# Shaping a nanobody against an S-protein homolog

The surface this nanobody covers, on an S-protein homolog from Brassicales, is a stretch of β-strands bordered by a loop. Long, positively charged side chains rise from it alongside acidic, polar and hydrophobic ones.

Target sequence: SILLLRRFNVEISNGLEGNKILQVTCSEKGVSTGVQFLDFNSSFLVKFRIYPKTLIWCNLWKGPNCVHHVKFNAFVGNEKFIHDVCGSRKPDVCFWQAREDGVYVRNNPTGAFKFMYKWDIN

Starting nanobody: QVKLEESGGGLVQAGGSLRLSCAASGSTSNLWDMGWFRQAPGKEREFVADIIWDNGRTYYADSVKGRFTIYRDNYKNTVYLQMNSLKPEDTAVYYCNAEEDDSTDPYWGQGTQVTVSS

Predicted complex (target, then binder):
Amino acid sequence: SILLLRRFNVEISNGLEGNKILQVTCSEKGVSTGVQFLDFNSSFLVKFRIYPKTLIWCNLWKGPNCVHHVKFNAFVGNEKFIHDVCGSRKPDVCFWQAREDGVYVRNNPTGAFKFMYKWDIN
Amino acid sequence: QVKLEESGGGLVQAGGSLRLSCAASGSTSNLWDMGWFRQAPGKEREFVADIIWDNGRTYYADSVKGRFTIYRDNYKNTVYLQMNSLKPEDTAVYYCNAEEDDSTDPYWGQGTQVTVSS
């Protein structure tokens, strides 16, 4: 596929209300970004290259004692995922935003956000 | 401009080990990644290993997984390729490669010969 070795990004944005902190980890094949603490309106970018079995999964936590949690595939290395989830190859990012009711992904061509995952109790 | 200088190639028997080094010099503040490609006579240059400069994520060709390890020293702007359990089919010129944040046009080193005898 023309996608192979292409530079790409996962971006996790804190869209929580108030001064709430978002806690983030993202992993690929057991290699973790470590724990990131995101202030309001800040984001975290994971740089990578696309390989046939690329899979980036992320864990997000919010609330006191990290009581609210979600784990999801933030990027899967195929055209279907890019089209269905990120919307397009351009910009070279799959943009995710944590909100009070769950996690959203931006459709790159339209800029519209789609609800994807509800927070679970940890 | 980024300049890349490889070293560490040589002749080794099958089952042996070598460590390649590639030092980057010049305007290195915007490195996106560094990596290794190789080219055997009569073949196209092929991907071997890559490391993303700021977060340390690594990628390997299937043919070298479990045998080769790429790692970096950010203080020296140097990437290393530890090659273990070498096979005759690993014989090639190994080229260091780097890209910058604002361009996908890669820099290439001059190459270092690795020869694995049976």
């Amino acid at each position: 596929s023309i996608l192979l070795l292409r530079r790409f990004n996962v971006e996790i944005s804190n869209g929580l209300e108030g001064n709430k902190i978002l806690q983030v980890t993202c992993s690929e094949k057991g290699v973790s970004t470590g724990v990131q603490f995101l202030d309001f309106n800040s984001s975290f970018l994971v740089k990578f290259r696309i390989y046939p079995k690329t899979l980036i999964w992320c864990n997000l936590w919010k609330g006191p004692n990290c009581v609210h949690h979600v784990k999801f595939n933030a990027f899967v290395g195929n055209e279907k995922f890019i089209h269905d989830v990120c919307g397009s190859r351009k910009p070279d990012v799959c943009f995710w935003q944590a909100r009070e009711d769950g996690v959203y992904v931006r459709n790159n061509p339209t800029g519209a956000f789609k609800f994807m995952y509800k927070w679970d109790i940890n | 401009q980024v300049k890349l200088e490889e070293s560490g190639g040589g002749l080794v028997q099958a089952g042996g080990s070598l460590r390649l080094s590639c030092a980057a010099s010049g305007s290195t503040s915007n490195l996106w990644d560094m990596g290794w490609f190789r080219q055997a006579p009569g073949k196209e240059r092929e991907f071997v290993a890559d490391i993303i400069w700021d977060n340390g994520r690594t990628y390997y060709a299937d043919s070298v997984k479990g045998r080769f390890t790429i790692y970096r020293d950010n203080y020296k702007n140097t990437v290393y390729l530890q090659m273990n359990s070498l096979k005759p089919e690993d014989t090639a010129v190994y080229y260091c490669n780097a890209e910058e944040d604002d361009s996908t046009d890669p820099y290439w080193g001059q190459g270092t010969q690795v020869t694995v005898s049976s």

All structures and binding effects here are inferred by computation, not observed. Numbering runs sequentially along each chain rather than by an antibody scheme. Each mutant is compared with the baseline, the best design so far.

## Tyr59→Arg

Problem: The binder's Tyr59, in CDR2, rests against target Tyr51. What happens when arginine replaces it?

Solution: The swap is predicted to destabilize the complex greatly, and no reliable pose emerges. Losing the ring and adding positive charge near a basic surface may both contribute.

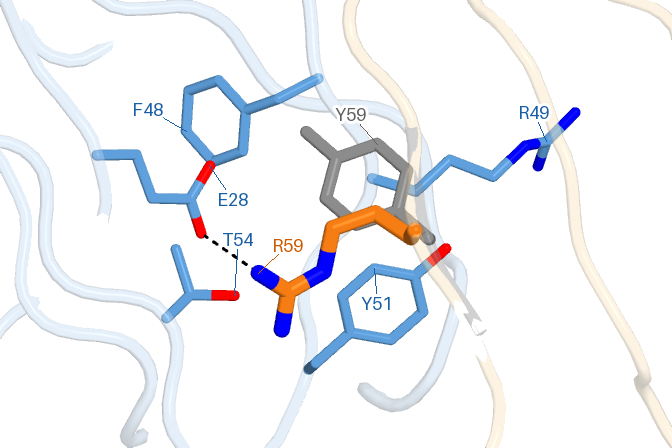
Tyr59→Arg near target Arg49 and Tyr51, with the old side chain gray, the new one orange and target residues blue. Throughout, dashed lines are the polar contacts of just the one model drawn; the text goes by what most predictions agree on, which may be fewer bonds.

## Asn55→Thr

Problem: Asn55 in CDR2 hydrogen-bonds to the backbone of target Lys47. How does threonine, also polar, compare?

Solution: It is inferior by the score, and its placement is uncertain. Threonine's hydroxyl probably lacks the reach of the amide.

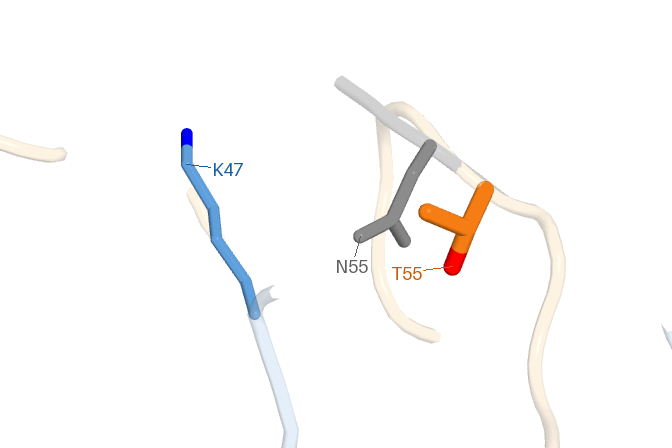
Asn55→Thr beside target Lys47.

## Trp32→Phe

Problem: Trp32 in CDR1 lies against target Arg7, Lys47 and Arg49. What does a smaller aromatic ring do?

Solution: The score is essentially unchanged, and tryptophan stays. Phenylalanine loses Arg49 but still meets Arg7 and Lys47, which is apparently enough. Aromatic faces are good partners for such cationic side chains.

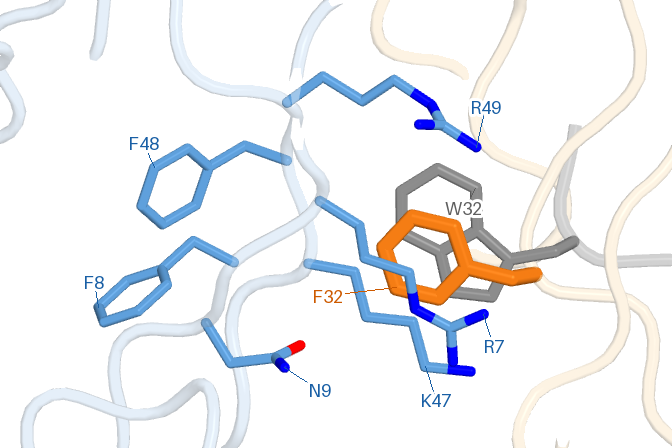
Trp32→Phe among target Arg7, Lys47 and Arg49.

## Asp101→Gly

Problem: Asp101 in CDR3 forms a salt bridge with target Lys47, while its backbone hydrogen-bonds to target Arg7. What follows from a swap to glycine?

Solution: The mutant is predicted to destabilize the complex, with no dependable pose. Glycine cannot form the salt bridge and may also loosen the loop.

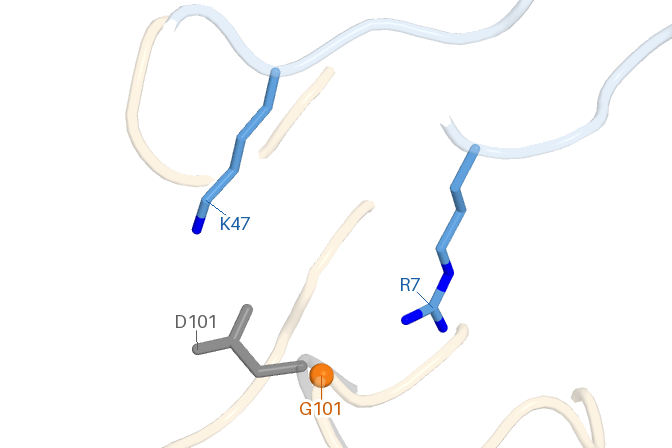
Asp101→Gly with target Arg7 and Lys47.

## Asp54→Leu

Problem: Asp54 in CDR2 touches target Lys47 and pairs with its charge. How does leucine, similarly branched but nonpolar, fare?

Solution: By the score it is far inferior, and the binder cannot be placed with confidence. Charge seems to matter more than shape here.

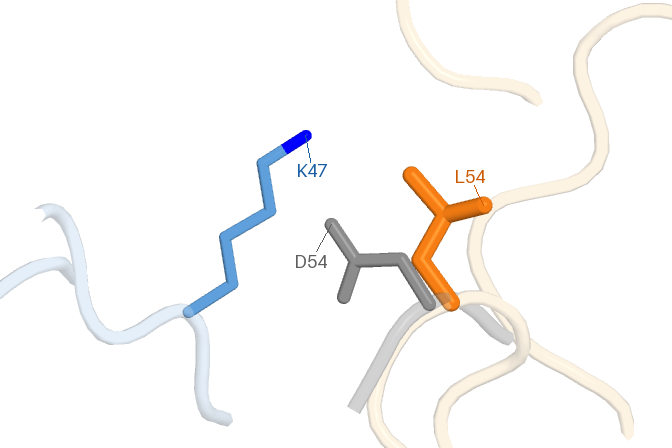
Asp54→Leu beside target Lys47.

## Tyr59→Phe

Problem: Phenylalanine keeps the ring that the binder's Tyr59 sets against target Tyr51. Does removing the hydroxyl make a difference?

Solution: It does: the mutant is inferior by the score, though less so than with arginine. Its pose is unresolved. Both ring and hydroxyl seem useful, although the starting contacts do not explain the hydroxyl's role.

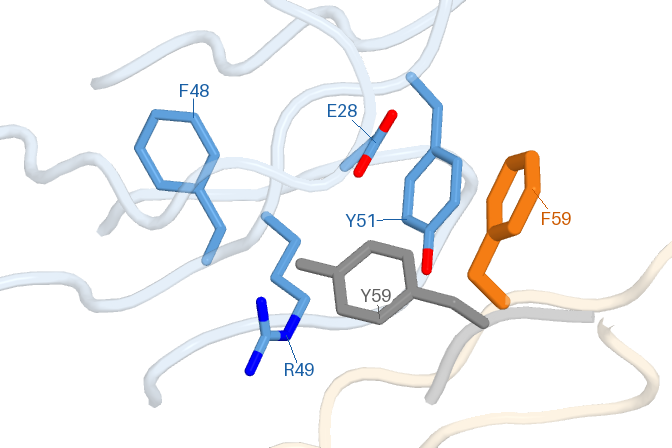
Tyr59→Phe near target Glu28, Arg49 and Tyr51.

## Glu99→Asp

Problem: Glu99 in CDR3 forms salt bridges with target Arg7 and Arg49. What if the same charge sits on a shorter side chain?

Solution: Shortening is predicted to destabilize the complex. Aspartate holds only Arg49, and the binder's Ser103 and Thr104 also lose contact with Arg7. Spanning the arginines probably takes glutamate's extra carbon.

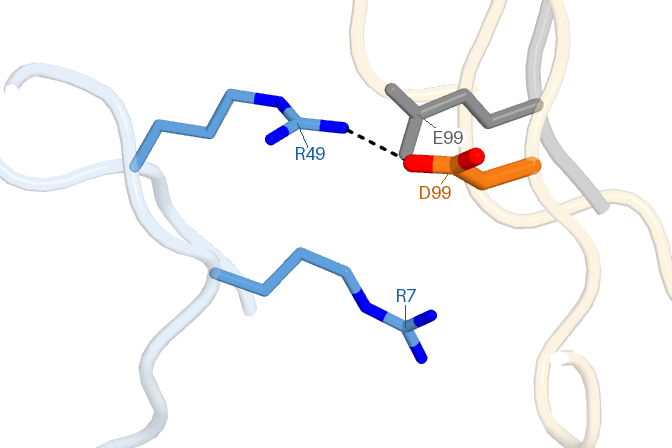
Glu99→Asp with target Arg7 and Arg49.

## Arg57→Lys

Problem: Arg57 in CDR2 makes a salt bridge with target Glu28. Is lysine any different?

Solution: Lysine is superior by the score and enters the baseline. It keeps the bridge and also leans on target Phe48, suggesting that its slimmer chain fits better against this hydrophobic neighbor.

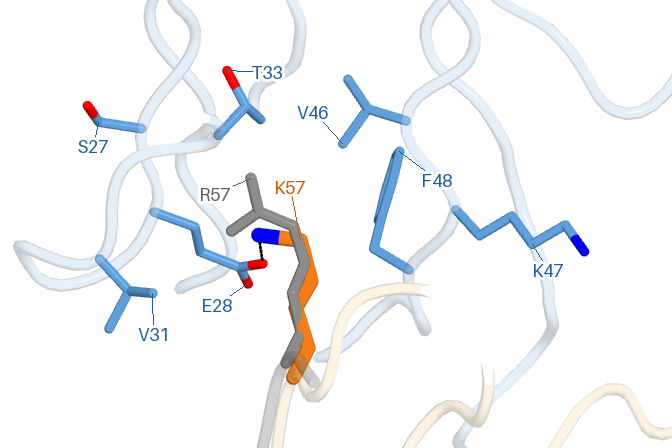
Arg57→Lys near target Glu28 and Phe48.

## Trp32→Gln

Problem: The binder's Trp32 contacts target Arg7, Lys47 and Arg49. How does a polar amide serve in its place?

Solution: A large destabilization is predicted, without a trustworthy pose. Since phenylalanine is tolerated, the likely requirement is an aromatic face.

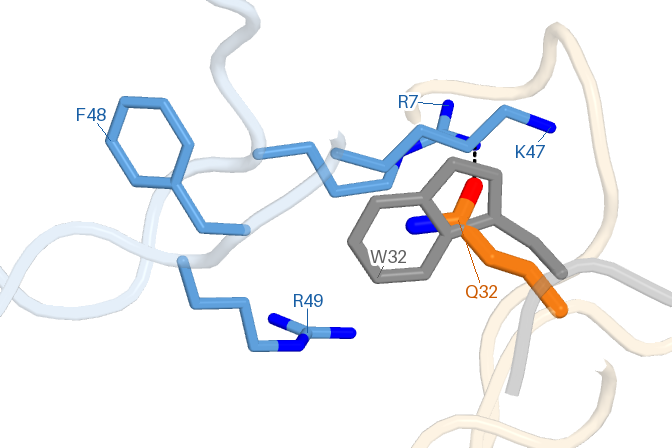
Trp32→Gln among target Arg7, Lys47 and Arg49.

## Asp33→Ser

Problem: Asp33 in CDR1 forms a salt bridge with target Arg49. What does small, neutral serine do here?

Solution: It is predicted to stabilize the complex and is carried forward. Serine hydrogen-bonds to Arg49. The binder's Asp50 and Glu99 already pair with that arginine, so the swap may relieve crowding of negative charges.

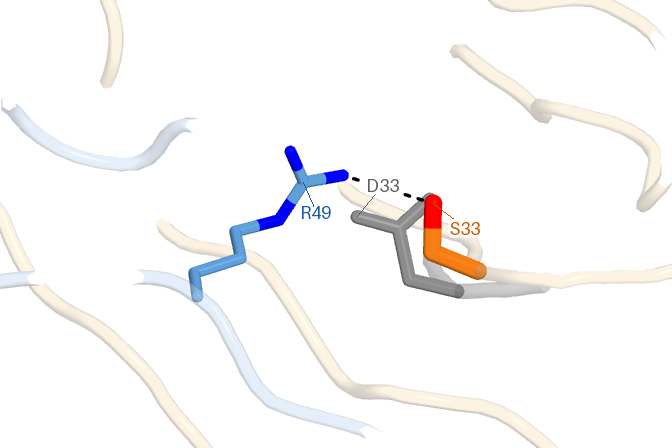
Asp33→Ser beside target Arg49.

## Ile52→Met

Problem: Ile52 in CDR2 sits against target Lys47 and Phe48. How does longer, unbranched methionine compare?

Solution: The mutant is far inferior by the score. Methionine touches the same residues, but the binder's Trp32 and Asp54 lose their packing against Lys47. Asn55 also loses its hydrogen bond to the Lys47 backbone, while the binder's Lys57 gains one. The new shape probably disturbs its neighbors' fit.

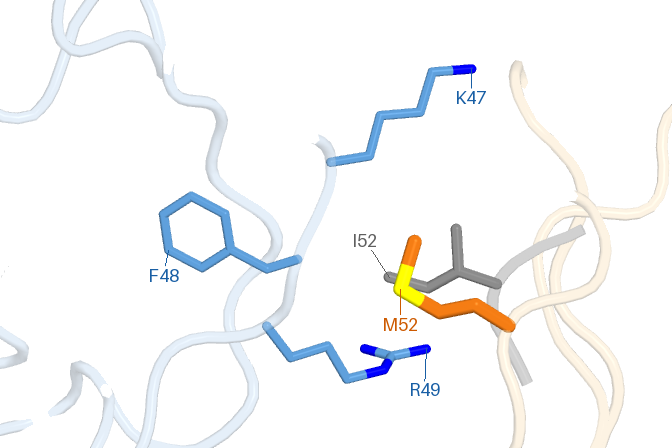
Ile52→Met with target Lys47, Phe48 and Arg49.

## Asp50→Asn

Problem: Asp50 in CDR2 pairs with the charge of target Arg49. What happens when the acid becomes an amide?

Solution: Predicted stability is about the same, so aspartate remains. Asparagine hydrogen-bonds to Arg49, while the binder's Glu99 loses its bridge to target Arg7. A neutral polar partner appears sufficient here.

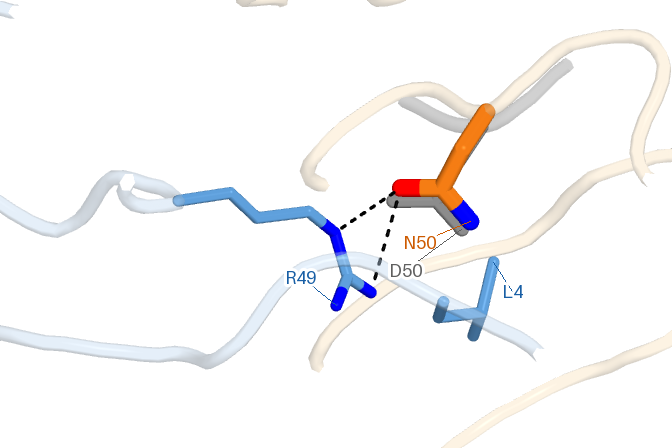
Asp50→Asn near target Leu4 and Arg49.

## Asp101→Arg

Problem: The binder's Asp101 engages target Lys47 by charge and Arg7 through its own backbone. What does reversing the charge do?

Solution: Reversal is predicted to destabilize the complex severely, leaving the pose in doubt. Glycine removes an attraction, whereas arginine probably adds repulsion too.

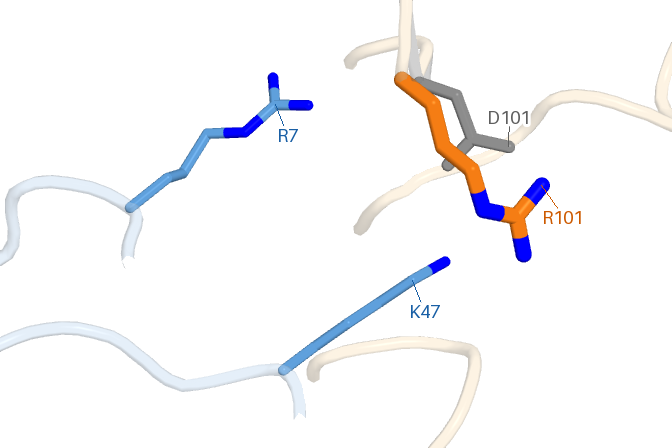
Asp101→Arg laid onto the earlier design's pose, with target Arg7 and Lys47.

## Asp54→Tyr

Problem: The binder's Asp54 lies against target Lys47 in a salt bridge. How does an aromatic ring fare as that lysine's partner?

Solution: Tyrosine is far inferior by the score and yields no convincing pose. As with leucine, the missing charge is the likely cause.

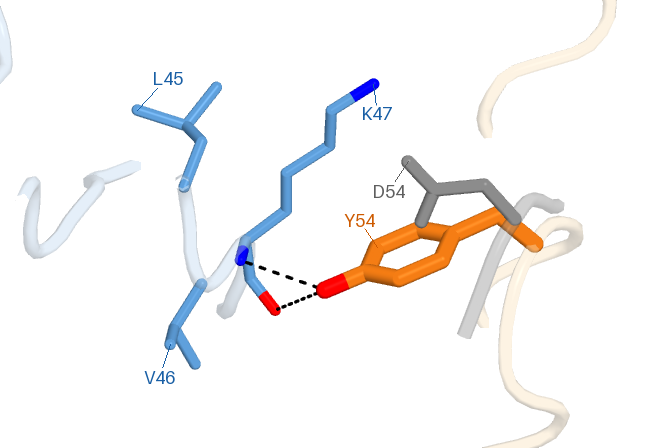
Asp54→Tyr near target Leu45, Val46 and Lys47.

## Asn55→Ser

Problem: The binder's Asn55 hydrogen-bonds to the backbone of target Lys47. What about serine, which offers a hydroxyl without threonine's branch?

Solution: This swap is predicted to destabilize the complex. Serine makes no lasting target contact, supporting the idea that both hydroxyl side chains are too short.

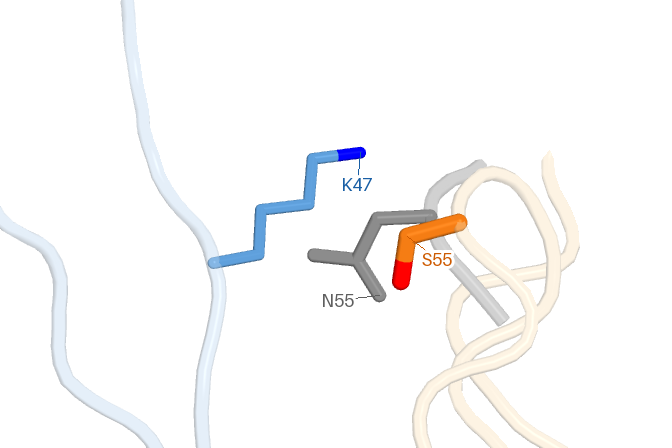
Asn55→Ser beside target Lys47.

## Asp54→Leu with Ser33 and Lys57

Problem: In the current baseline, Asp54 still touches and pairs with target Lys47. Does leucine behave differently in this setting?

Solution: Again it is far inferior by the score. Leucine only grazes Lys47, which also loses its contact with the binder's Ile52 and its bridge to Asp101. Aspartate may hold the lysine in position for these other partners.

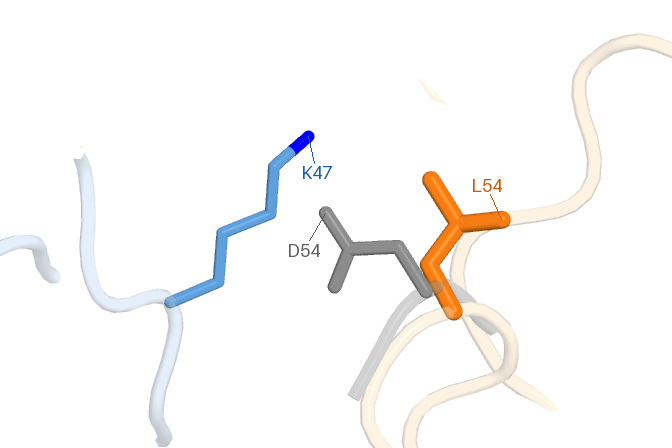
Asp54→Leu with target Lys47.

## Lys57→Phe

Problem: The binder's Lys57 forms a salt bridge with target Glu28 and leans on Phe48. What comes of trading its charge for a ring?

Solution: The trade is predicted to stabilize the complex greatly and joins the baseline. Phenylalanine nestles against target Ser27, Glu28, Val31, Thr33, Val46 and Phe48. The binder's Thr58 gains a backbone hydrogen bond to target Lys29, and Tyr59 now touches and hydrogen-bonds to Glu28. Covering this partly hydrophobic patch, together with the new loop contacts, probably outweighs the lost bridge.

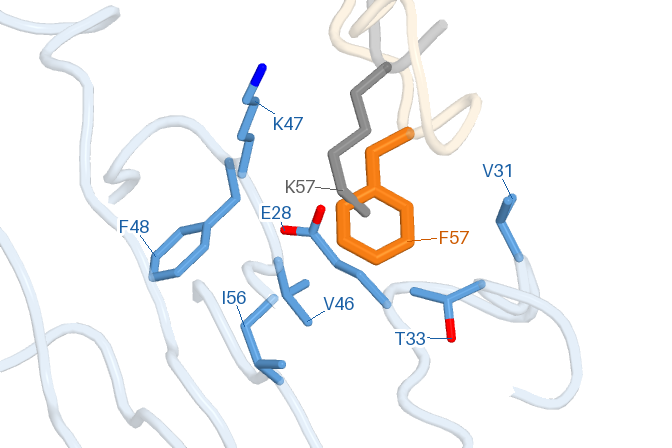
Lys57→Phe among target Glu28, Val31, Thr33, Val46 and Phe48.

## What this target wants

The best design carries Asp33→Ser/Arg57→Phe. It is far superior to the start by the score, and its interface is predicted with confidence.

Final nanobody: QVKLEESGGGLVQAGGSLRLSCAASGSTSNLWSMGWFRQAPGKEREFVADIIWDNGFTYYADSVKGRFTIYRDNYKNTVYLQMNSLKPEDTAVYYCNAEEDDSTDPYWGQGTQVTVSS

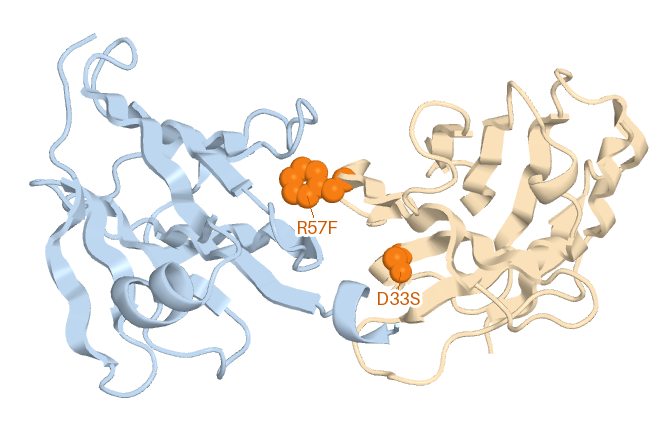
The final complex, with the target pale blue, the binder pale orange and side chains that differ from the start as orange spheres.

The predictions favor well-placed acids facing the target's basic strands: Asp54 and Asp101 for Lys47, and the longer Glu99 for Arg7 and Arg49. Not every salt bridge is needed, however. Beside target Arg49, serine is preferred at binder position 33, and position 50 accepts an acid or an amide.

They also favor aromatic rings at binder position 32, against the basic side chains, and at 57, over the patch around target Val46 and Phe48. The binder's branched Ile52, the amide of Asn55 and the hydroxyl-bearing ring of Tyr59 complete the fit. The predictions argue against removing the acids at 54 or 101, shortening 55 or 99, placing methionine at 52, or giving up the rings at 32 and 59.